# Interface changes in a minibinder for a thioredoxin family protein

The target is a thioredoxin family protein from a Flavobacteriaceae bacterium.

Target sequence: MKLKFLLFIMSIFLTTNILQAQEKTATDILNEAFAQAKEENKNVMVIFSASWCGWCKRLIANINDDSCFELFDKNYVITKMIVKESKNNKNLETPGGLQLLIDNKADKVGIPFFLIYDADGNLLTDAFDDNGQNLGCPASKEEVAVFKNKLKATSTLTDEELAIIEEKFILKK

Starting binder sequence: QGKFSEEEIDALVEEYEKFQNEYGGDIIDAEEFPEQMKKNAPELYEALLSEYGEEAIKNFFGASPDEIEEALENAQ

This is the structural model for those sequences.
């Protein structure tokens, strides 16, 4: 094997690895989530978030609470997209994340926002209620009731399991 | 009030980000928003109050940092 050919092949591998490690787009994230959801027989929940967003932190914390974690995990591959960062934090944003909000008519509503897909990439539901309001992080009785209906329609959760989720999500201030 | 410098806008947006990170998840509605901002992001509150008035501050409930930046940049 000629030395120049071996060095060329090694250069190709190094360049390819560097390019693959740069960043994941919204499309890359979705495709990985759909593949995992197919393997695990789950749906996909996409959450749009930002580093400044207190309500986004609450949504994620509620989903990850010990009372709720397995209920969500058994039904959804959950993934996050970073959007709407300030100019000094734009490097945190998921490339294509804002376009996905635009495509779903959600770029002008607040965050958090969510989409639920099946494993084949068909959109099943989103964070809008029947009045076009963003549920965000559901916290009122009314918001959580709508959220429960969306979860019921997109999972195997029982009414008893949904009641556990409701108890965690309703804000007790 | 007059025009804000780029440095002033950057500081006010950073104050907003910290305010939203620490307190944003506890602010239930737009009516509470001006008082919460006055308490927990006082420099931003004063800047927005002077340019837009307190009633208009309610309209920033749920605003992104970029929307706050735009409002400060448009203050003339």
């Amino acid at each position: 094997m000629k030395l120049k050919f071996l060095l060329f092949i090694m250069s190709i591998f190094l360049t390819t690895n560097i390019l693959q490690a740069q960043e994941k787009t919204a499309t890359d994230i979705l495709n990985e989530a759909f593949a995992q959801a197919k393997e695990e027989n789950k749906n996909v929940m996409v959450i749009f978030s930002a580093s400044w967003c207190g309500w986004c932190k609450r949504l994620i914390a509620n989903i990850n609470d010990d009372s709720c974690f397995e209920l969500f995990d058994k039904n959804y591959v959950i993934t996050k997209m970073i959007v709407k960062e300030s100019k000094n934090n734009k490097n945190l944003e998921t490339p294509g994340g804002l376009q996905l909000l635009i495509d779903n008519k959600a770029d002008k509503v607040g965050i958090p926002f969510f989409l639920i897909y099946d494993a084949d990439g068909n959109l099943l539901t989103d964070a809008f209620d029947d009045n076009g309001q963003n549920l965000g992080c559901p916290a009122s009785k009314e918001e959580v009731a709508v959220f429960k209906n969306k979860l019921k329609a997109t999972s195997t959760l029982t009414d008893e399991e949904l009641a556990i989720i409701e108890e965690k999500f309703i804000l007790k201030k | 009030q007059g025009k804000f410098s780029e440095e002033e806008i950057d500081a006010l947006v950073e104050e907003y980000e910290k305010f939203q990170n620490e307190y944003g998840g506890d602010i239930i509605d737009a009516e509470e928003f001006p008082e919460q901002m006055k308490k927990n992001a006082p420099e931003l509150y004063e800047a927005l109050l002077s340019e837009y008035g307190e009633e208009a501050i309610k309209n920033f409930f749920g605003a992104s940092p970029d929307e706050i930046e735009e409002a400060l940049e448009n203050a003339q």

All structures and outcomes described here are computed predictions, and none rests on a binding measurement.

## Helix 1, helix 5 and the adjoining loops

The first variant combines the binder changes p.Ile27Leu, p.Asp66Tyr and p.Glu69Phe, and ranks far lower than the starting design, the initial baseline. In binder helix 5, Asp66 and Glu69 form salt bridges with target Lys90 and Lys87, respectively, while loop residue Ile27 only grazes target Trp55. The variant cannot be placed reliably on the target. Replacing both acids with uncharged aromatics is a plausible cause, although no change is tested alone.

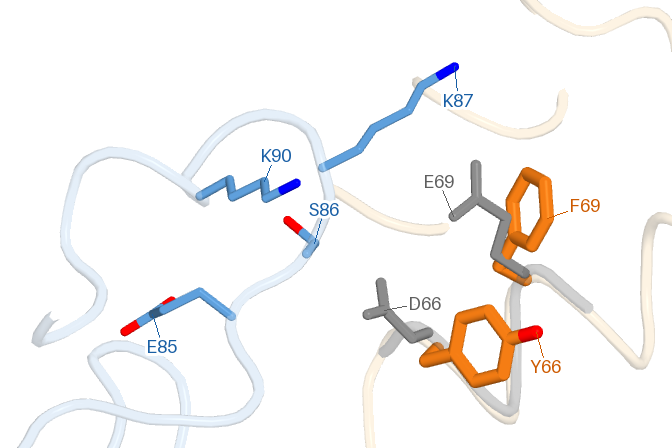
Binder changes p.Asp66Tyr and p.Glu69Phe, with old side chains in gray, new ones in orange, and target Glu85, Ser86, Lys87 and Lys90 in blue. Dashes in these pictures mark polar contacts in a single prediction; a bond that most other predictions lack is treated as absent in the text.

With p.Asp10Glu, p.Gly25Met and p.Ile27Tyr, the binder is far inferior by the score. In helix 1, Glu10 loses the salt bridge that Asp10 makes with target Lys87. In the following loop, Met25 rests against target Gly54 and Arg58, replacing a backbone hydrogen bond to Arg58, and Tyr27 makes only glancing contacts. Binder Glu17 and Asn21 also lose hydrogen bonds, suggesting that the combination unseats helix 1.

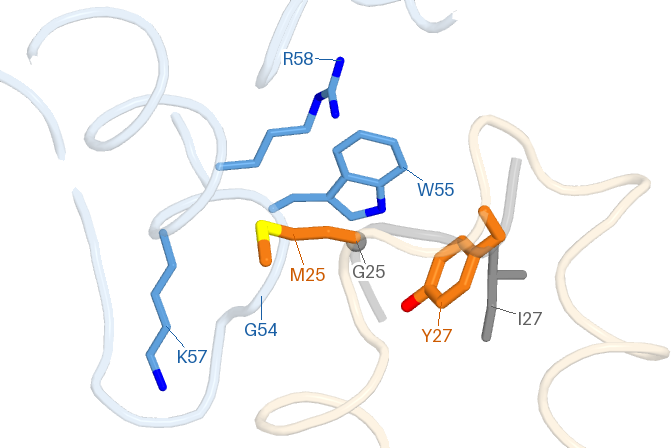
Binder changes p.Gly25Met and p.Ile27Tyr beside target Gly54, Trp55, Lys57 and Arg58.

The single helix 1 change p.Glu17His ranks far lower. Binder Glu17 lies against target Trp52 and hydrogen-bonds to target Ser86 and Asn89, despite the like charge of nearby target Glu85. Histidine removes that repulsion but yields no dependable model of the complex, so the glutamate's contacts probably outweigh its electrostatic cost.

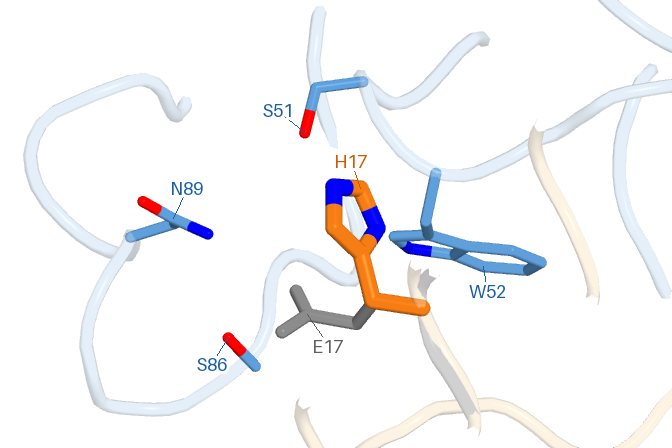
Binder change p.Glu17His, overlaid on the baseline pose, with target Ser51, Trp52, Ser86 and Asn89.

A variant carrying p.Asp29Ser, p.Leu49Asn and p.Ser64Asp ranks higher. Binder loop residue Ser64 only brushes target Trp52 and Lys84, whereas Asp64 sits against the tryptophan and forms a salt bridge with the lysine. Binder Ile28 also gains contact with target Trp55. Positions 29 (loop) and 49 (helix 3) make no lasting target contact before or after, but may contribute indirectly. All three changes enter the baseline.

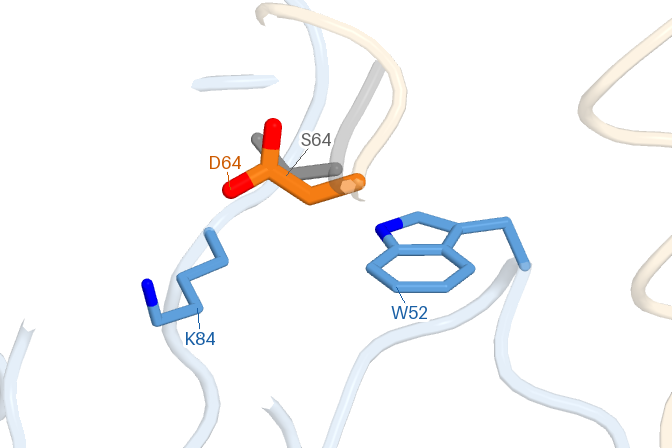
Binder change p.Ser64Asp with target Trp52 and Lys84.

## The acidic side chains

Together, p.Glu17Leu, p.Asp26Asn and p.Glu69Asp rank far lower than the new baseline. Binder Leu17 still meets target Trp52 but cannot supply the hydrogen bonds to target Ser86 and Asn89. In the loop, Asn26 trades a salt bridge with target Arg58 for a hydrogen bond, and the shorter Asp69 loses target Lys87. The loss at position 17 is a reasonable suspect, given the histidine result.

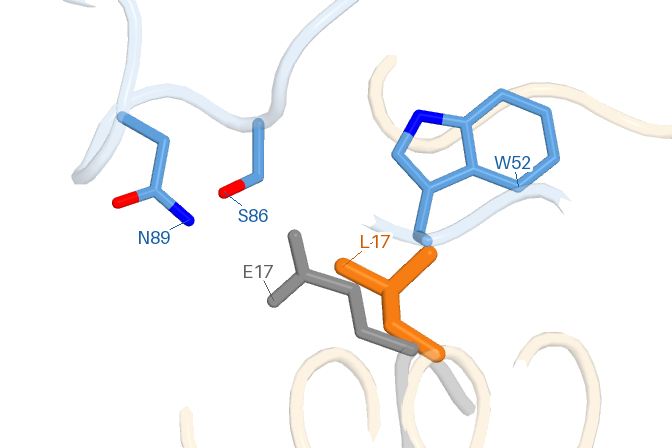
Binder change p.Glu17Leu with target Trp52, Ser86 and Asn89.

The combination of p.Asp10Lys, p.Asp26Gly and p.Glu69Asp ranks about level with the baseline and is not retained. Binder Lys10 and Gly26 give up the salt bridges to target Lys87 and Arg58, leaving only marginal contacts. Here, however, Asp69 keeps its bridge to target Lys87, and binder Glu73 gains one. The acids around this lysine appear able to stand in for one another.

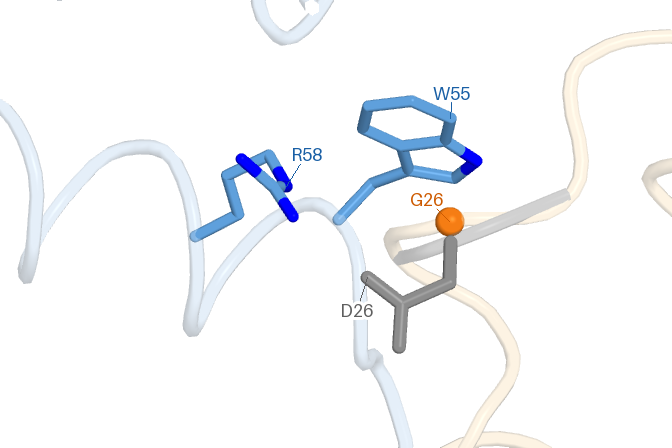
Binder change p.Asp26Gly with target Trp55 and Arg58.

## The glycine loop and the surface around target Trp52

On its own, p.Gly25Asn is inferior by the score. The backbone of binder Gly25 hydrogen-bonds to target Arg58; Asn25 instead lies against target Gly54, Trp55 and Arg58, and binder Asp26 loses its salt bridge. Because the preceding variant tolerates losing that bridge, the likelier cost is the backbone bond or the conformational freedom of glycine.

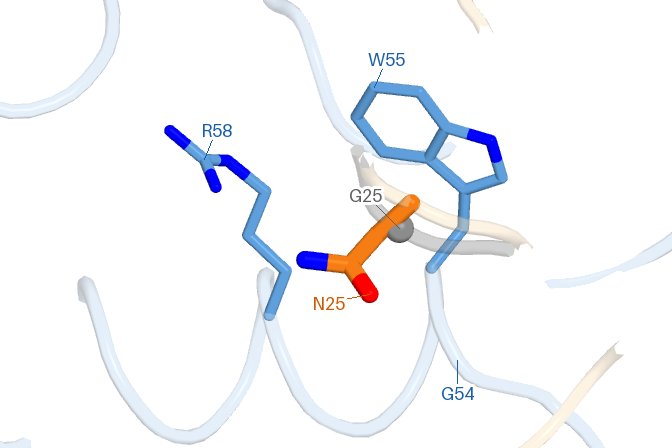
Binder change p.Gly25Asn with target Gly54, Trp55 and Arg58.

The binder ranks far lower with p.Asn21Asp, p.Gly25Tyr and p.Ala63Thr. In helix 1, Asn21 rests on target Trp52 and hydrogen-bonds to target Ser51, Trp52 and Lys57, while loop residue Ala63 merely skims Trp52. The variant has no trustworthy placement. Aspartate lacks asparagine's side-chain hydrogen-bond donor, and tyrosine may crowd the loop, but these effects cannot be separated.

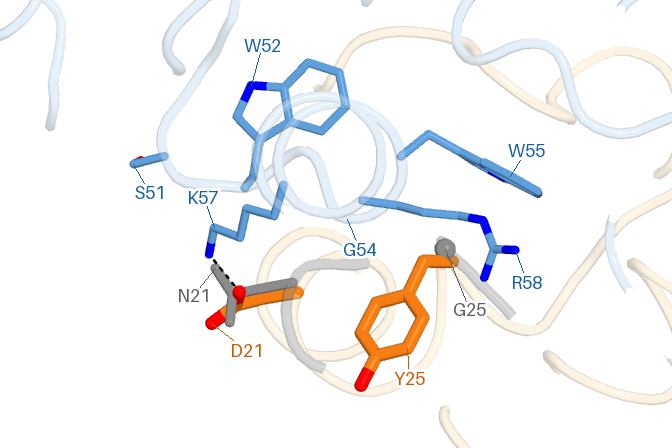
Binder changes p.Asn21Asp and p.Gly25Tyr with target Ser51, Trp52, Gly54, Trp55, Lys57 and Arg58.

Introducing p.Gly24Tyr, p.Ile27Tyr and p.Pro65Tyr makes the design far inferior by the score. In the baseline, binder Gly24 and Ile27 hydrogen-bond through their backbones to target Trp55, and Pro65 in helix 5 fits against target Trp52 and Ser86. No convincing complex is predicted, possibly because these close approaches leave little room for large rings.

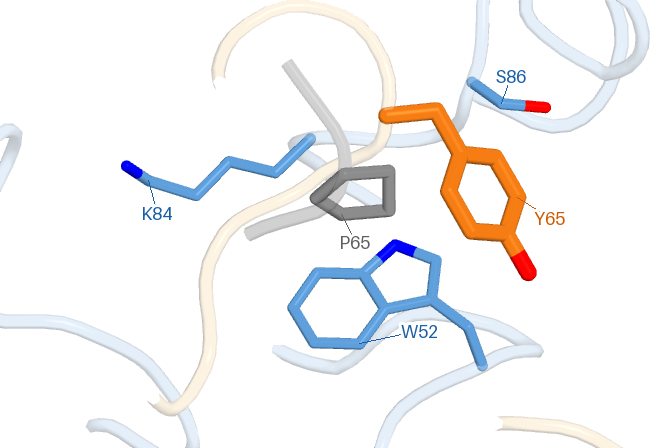
Binder change p.Pro65Tyr with target Trp52, Lys84 and Ser86.

The change p.Asp64Gly leaves the ranking essentially unchanged, and the baseline keeps Asp64. Glycine forfeits the salt bridge with target Lys84 and most of the contact with target Trp52. Those interactions therefore seem dispensable, which cautions against crediting the earlier gain to p.Ser64Asp alone.

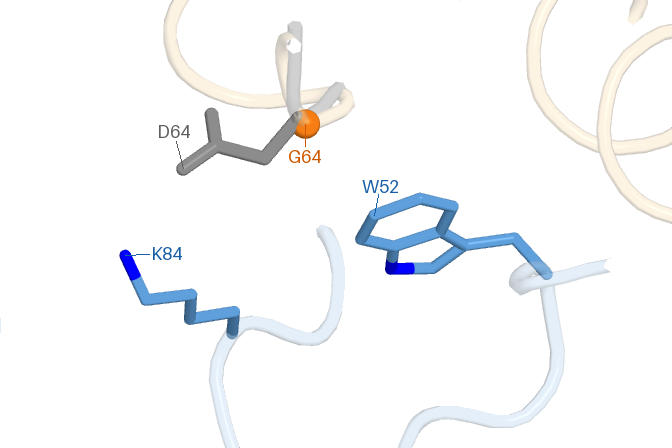
Binder change p.Asp64Gly with target Trp52 and Lys84.

## Helix 2

The variant p.Pro34Val is superior by the score and becomes the baseline. Neither residue at this helix 2 position makes sustained contact with the target. Elsewhere, binder Asp26 exchanges its salt bridge with target Arg58 for packing against target Leu171. The contacts do not clearly explain the gain; valine may help the helix by supplying the backbone NH that proline lacks.

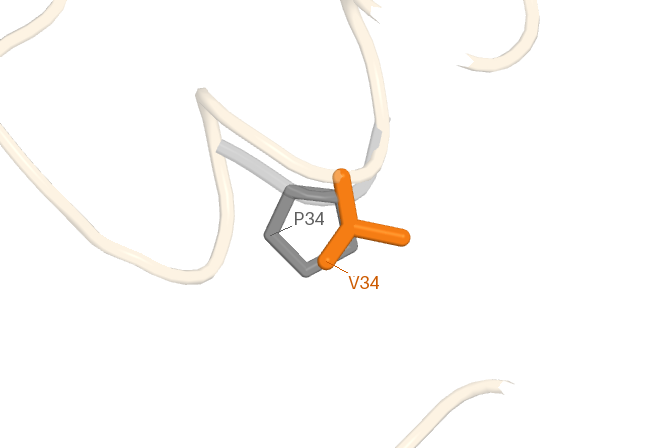
Binder change p.Pro34Val, with no target residue near enough to draw.

In the same helix, p.Glu32Gln ranks far lower. Binder Glu32 forms a salt bridge with target Lys173, and with glutamine the binder's placement becomes uncertain. Since the two side chains are nearly the same size, the negative charge is probably what matters.

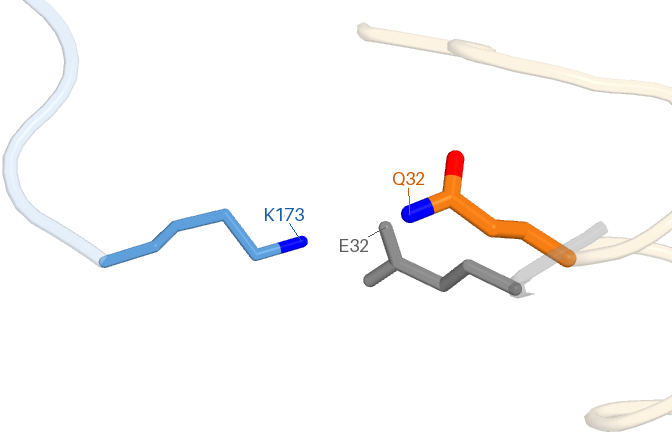
Binder change p.Glu32Gln, overlaid on the baseline pose, with target Lys173.

## Around target Gly54 and Trp55

The helix 1 change p.Gln20Glu is far inferior by the score. Like glutamine, binder Glu20 lies against target Trp52 and shares a backbone hydrogen bond with target Gly54, to which it adds a further bond. Binder Asp26 returns from target Leu171 to Arg58, and binder Ile28 gains contact with target Lys173. However, binder Asn21 loses its hydrogen bond to target Ser51 and its backbone bond to target Lys57, which may outweigh these additions.

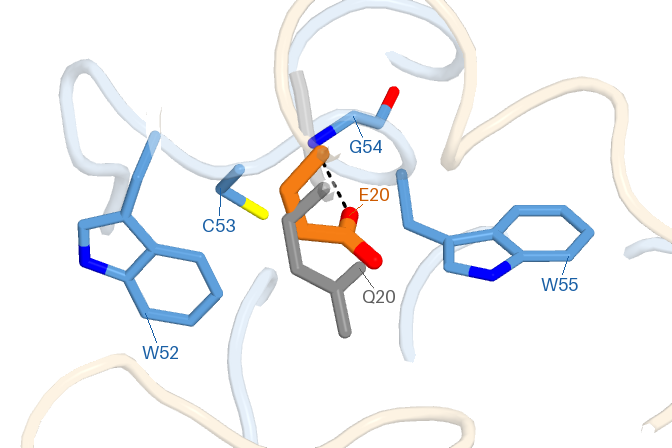
Binder change p.Gln20Glu with target Trp52, Cys53, Gly54 and Trp55.

Combining p.Gln20Phe, p.Asp66Glu and p.Glu69Ala gives a variant that ranks far lower. Binder Phe20 keeps the backbone bond to target Gly54 and spreads across target Trp52, Cys53 and Trp55, while the adjoining loop's contacts shift. In helix 5, Glu66 and Ala69 lose the salt bridges to target Lys90 and Lys87. Broader packing apparently fails to compensate, although the phenylalanine's own effect is unresolved.

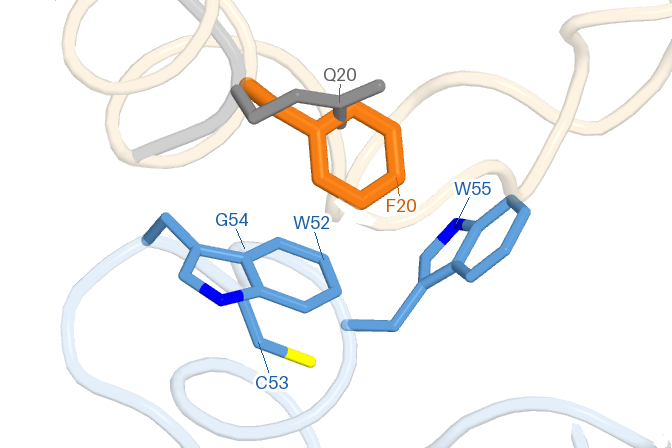
Binder change p.Gln20Phe with target Trp52, Cys53, Gly54 and Trp55.

A variant with p.Gly24Glu, p.Asp26Asn and p.Asp66Ala is far inferior by the score. In the baseline, binder Gly24 hydrogen-bonds to target Trp55, Asp26 contacts target Leu171 and Lys173, and Asp66 pairs with target Lys90. The variant settles into no well-defined position. As position 26 tolerates losing its acid in an earlier variant, the other two changes are the likelier causes.

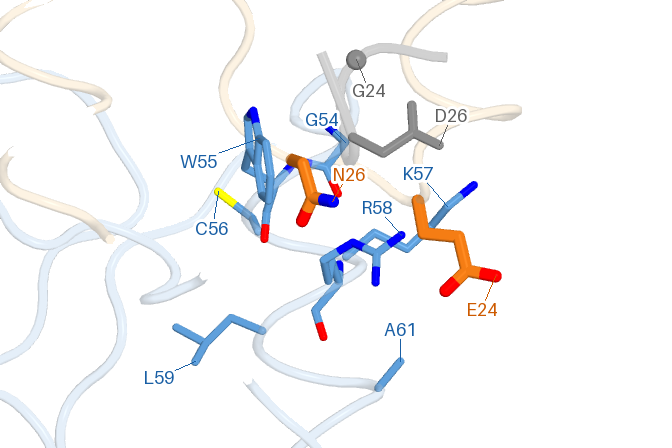
Binder changes p.Asp26Asn and p.Gly24Glu, overlaid on the baseline pose, with target Gly54, Trp55, Cys56, Lys57, Arg58, Leu59 and Ala61.

## The whole interface

The best design carries p.Asp29Ser, p.Pro34Val, p.Leu49Asn and p.Ser64Asp. It ranks far higher than the starting design, and its interface is predicted with confidence.

Final binder sequence: QGKFSEEEIDALVEEYEKFQNEYGGDIISAEEFVEQMKKNAPELYEALNSEYGEEAIKNFFGADPDEIEEALENAQ

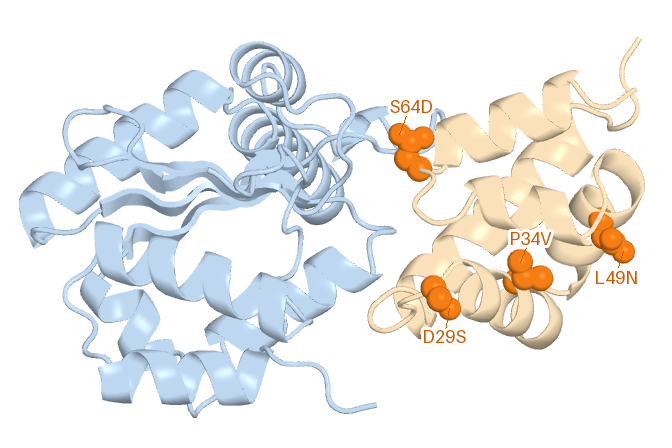
The final complex, with the target in pale blue, the binder in pale orange and side chains that differ from the start as orange spheres.

The predictions favor a binder that surrounds target Trp52 while hydrogen-bonding to the nearby backbone and side chains. Helix 1 does this with glutamate at binder position 17 and neutral amides at 20 and 21, and the compact Pro65 adds packing from helix 5. Glycines at binder positions 24 and 25 suit the close backbone approach to target Trp55 and Arg58. The evidence is most direct for positions 17, 20 and 25, each of which is changed alone.

Acids facing the target's lysines are also favored: most clearly binder Glu32 opposite target Lys173 and, judging from combined changes, binder Asp66 and Glu69 opposite target Lys90 and Lys87. The salt bridges of binder Asp10, Asp26 and Asp64 appear more expendable. Away from the contact surface, valine is preferred to proline at binder position 34.

The predictions argue against adding side chains at the loop glycines, charging the helix 1 amides, neutralizing Glu17 or Glu32, and trading the helix 5 acids for nonpolar or aromatic residues. Against this target, preserving the central hydrogen bonds appears more valuable than adding contacts.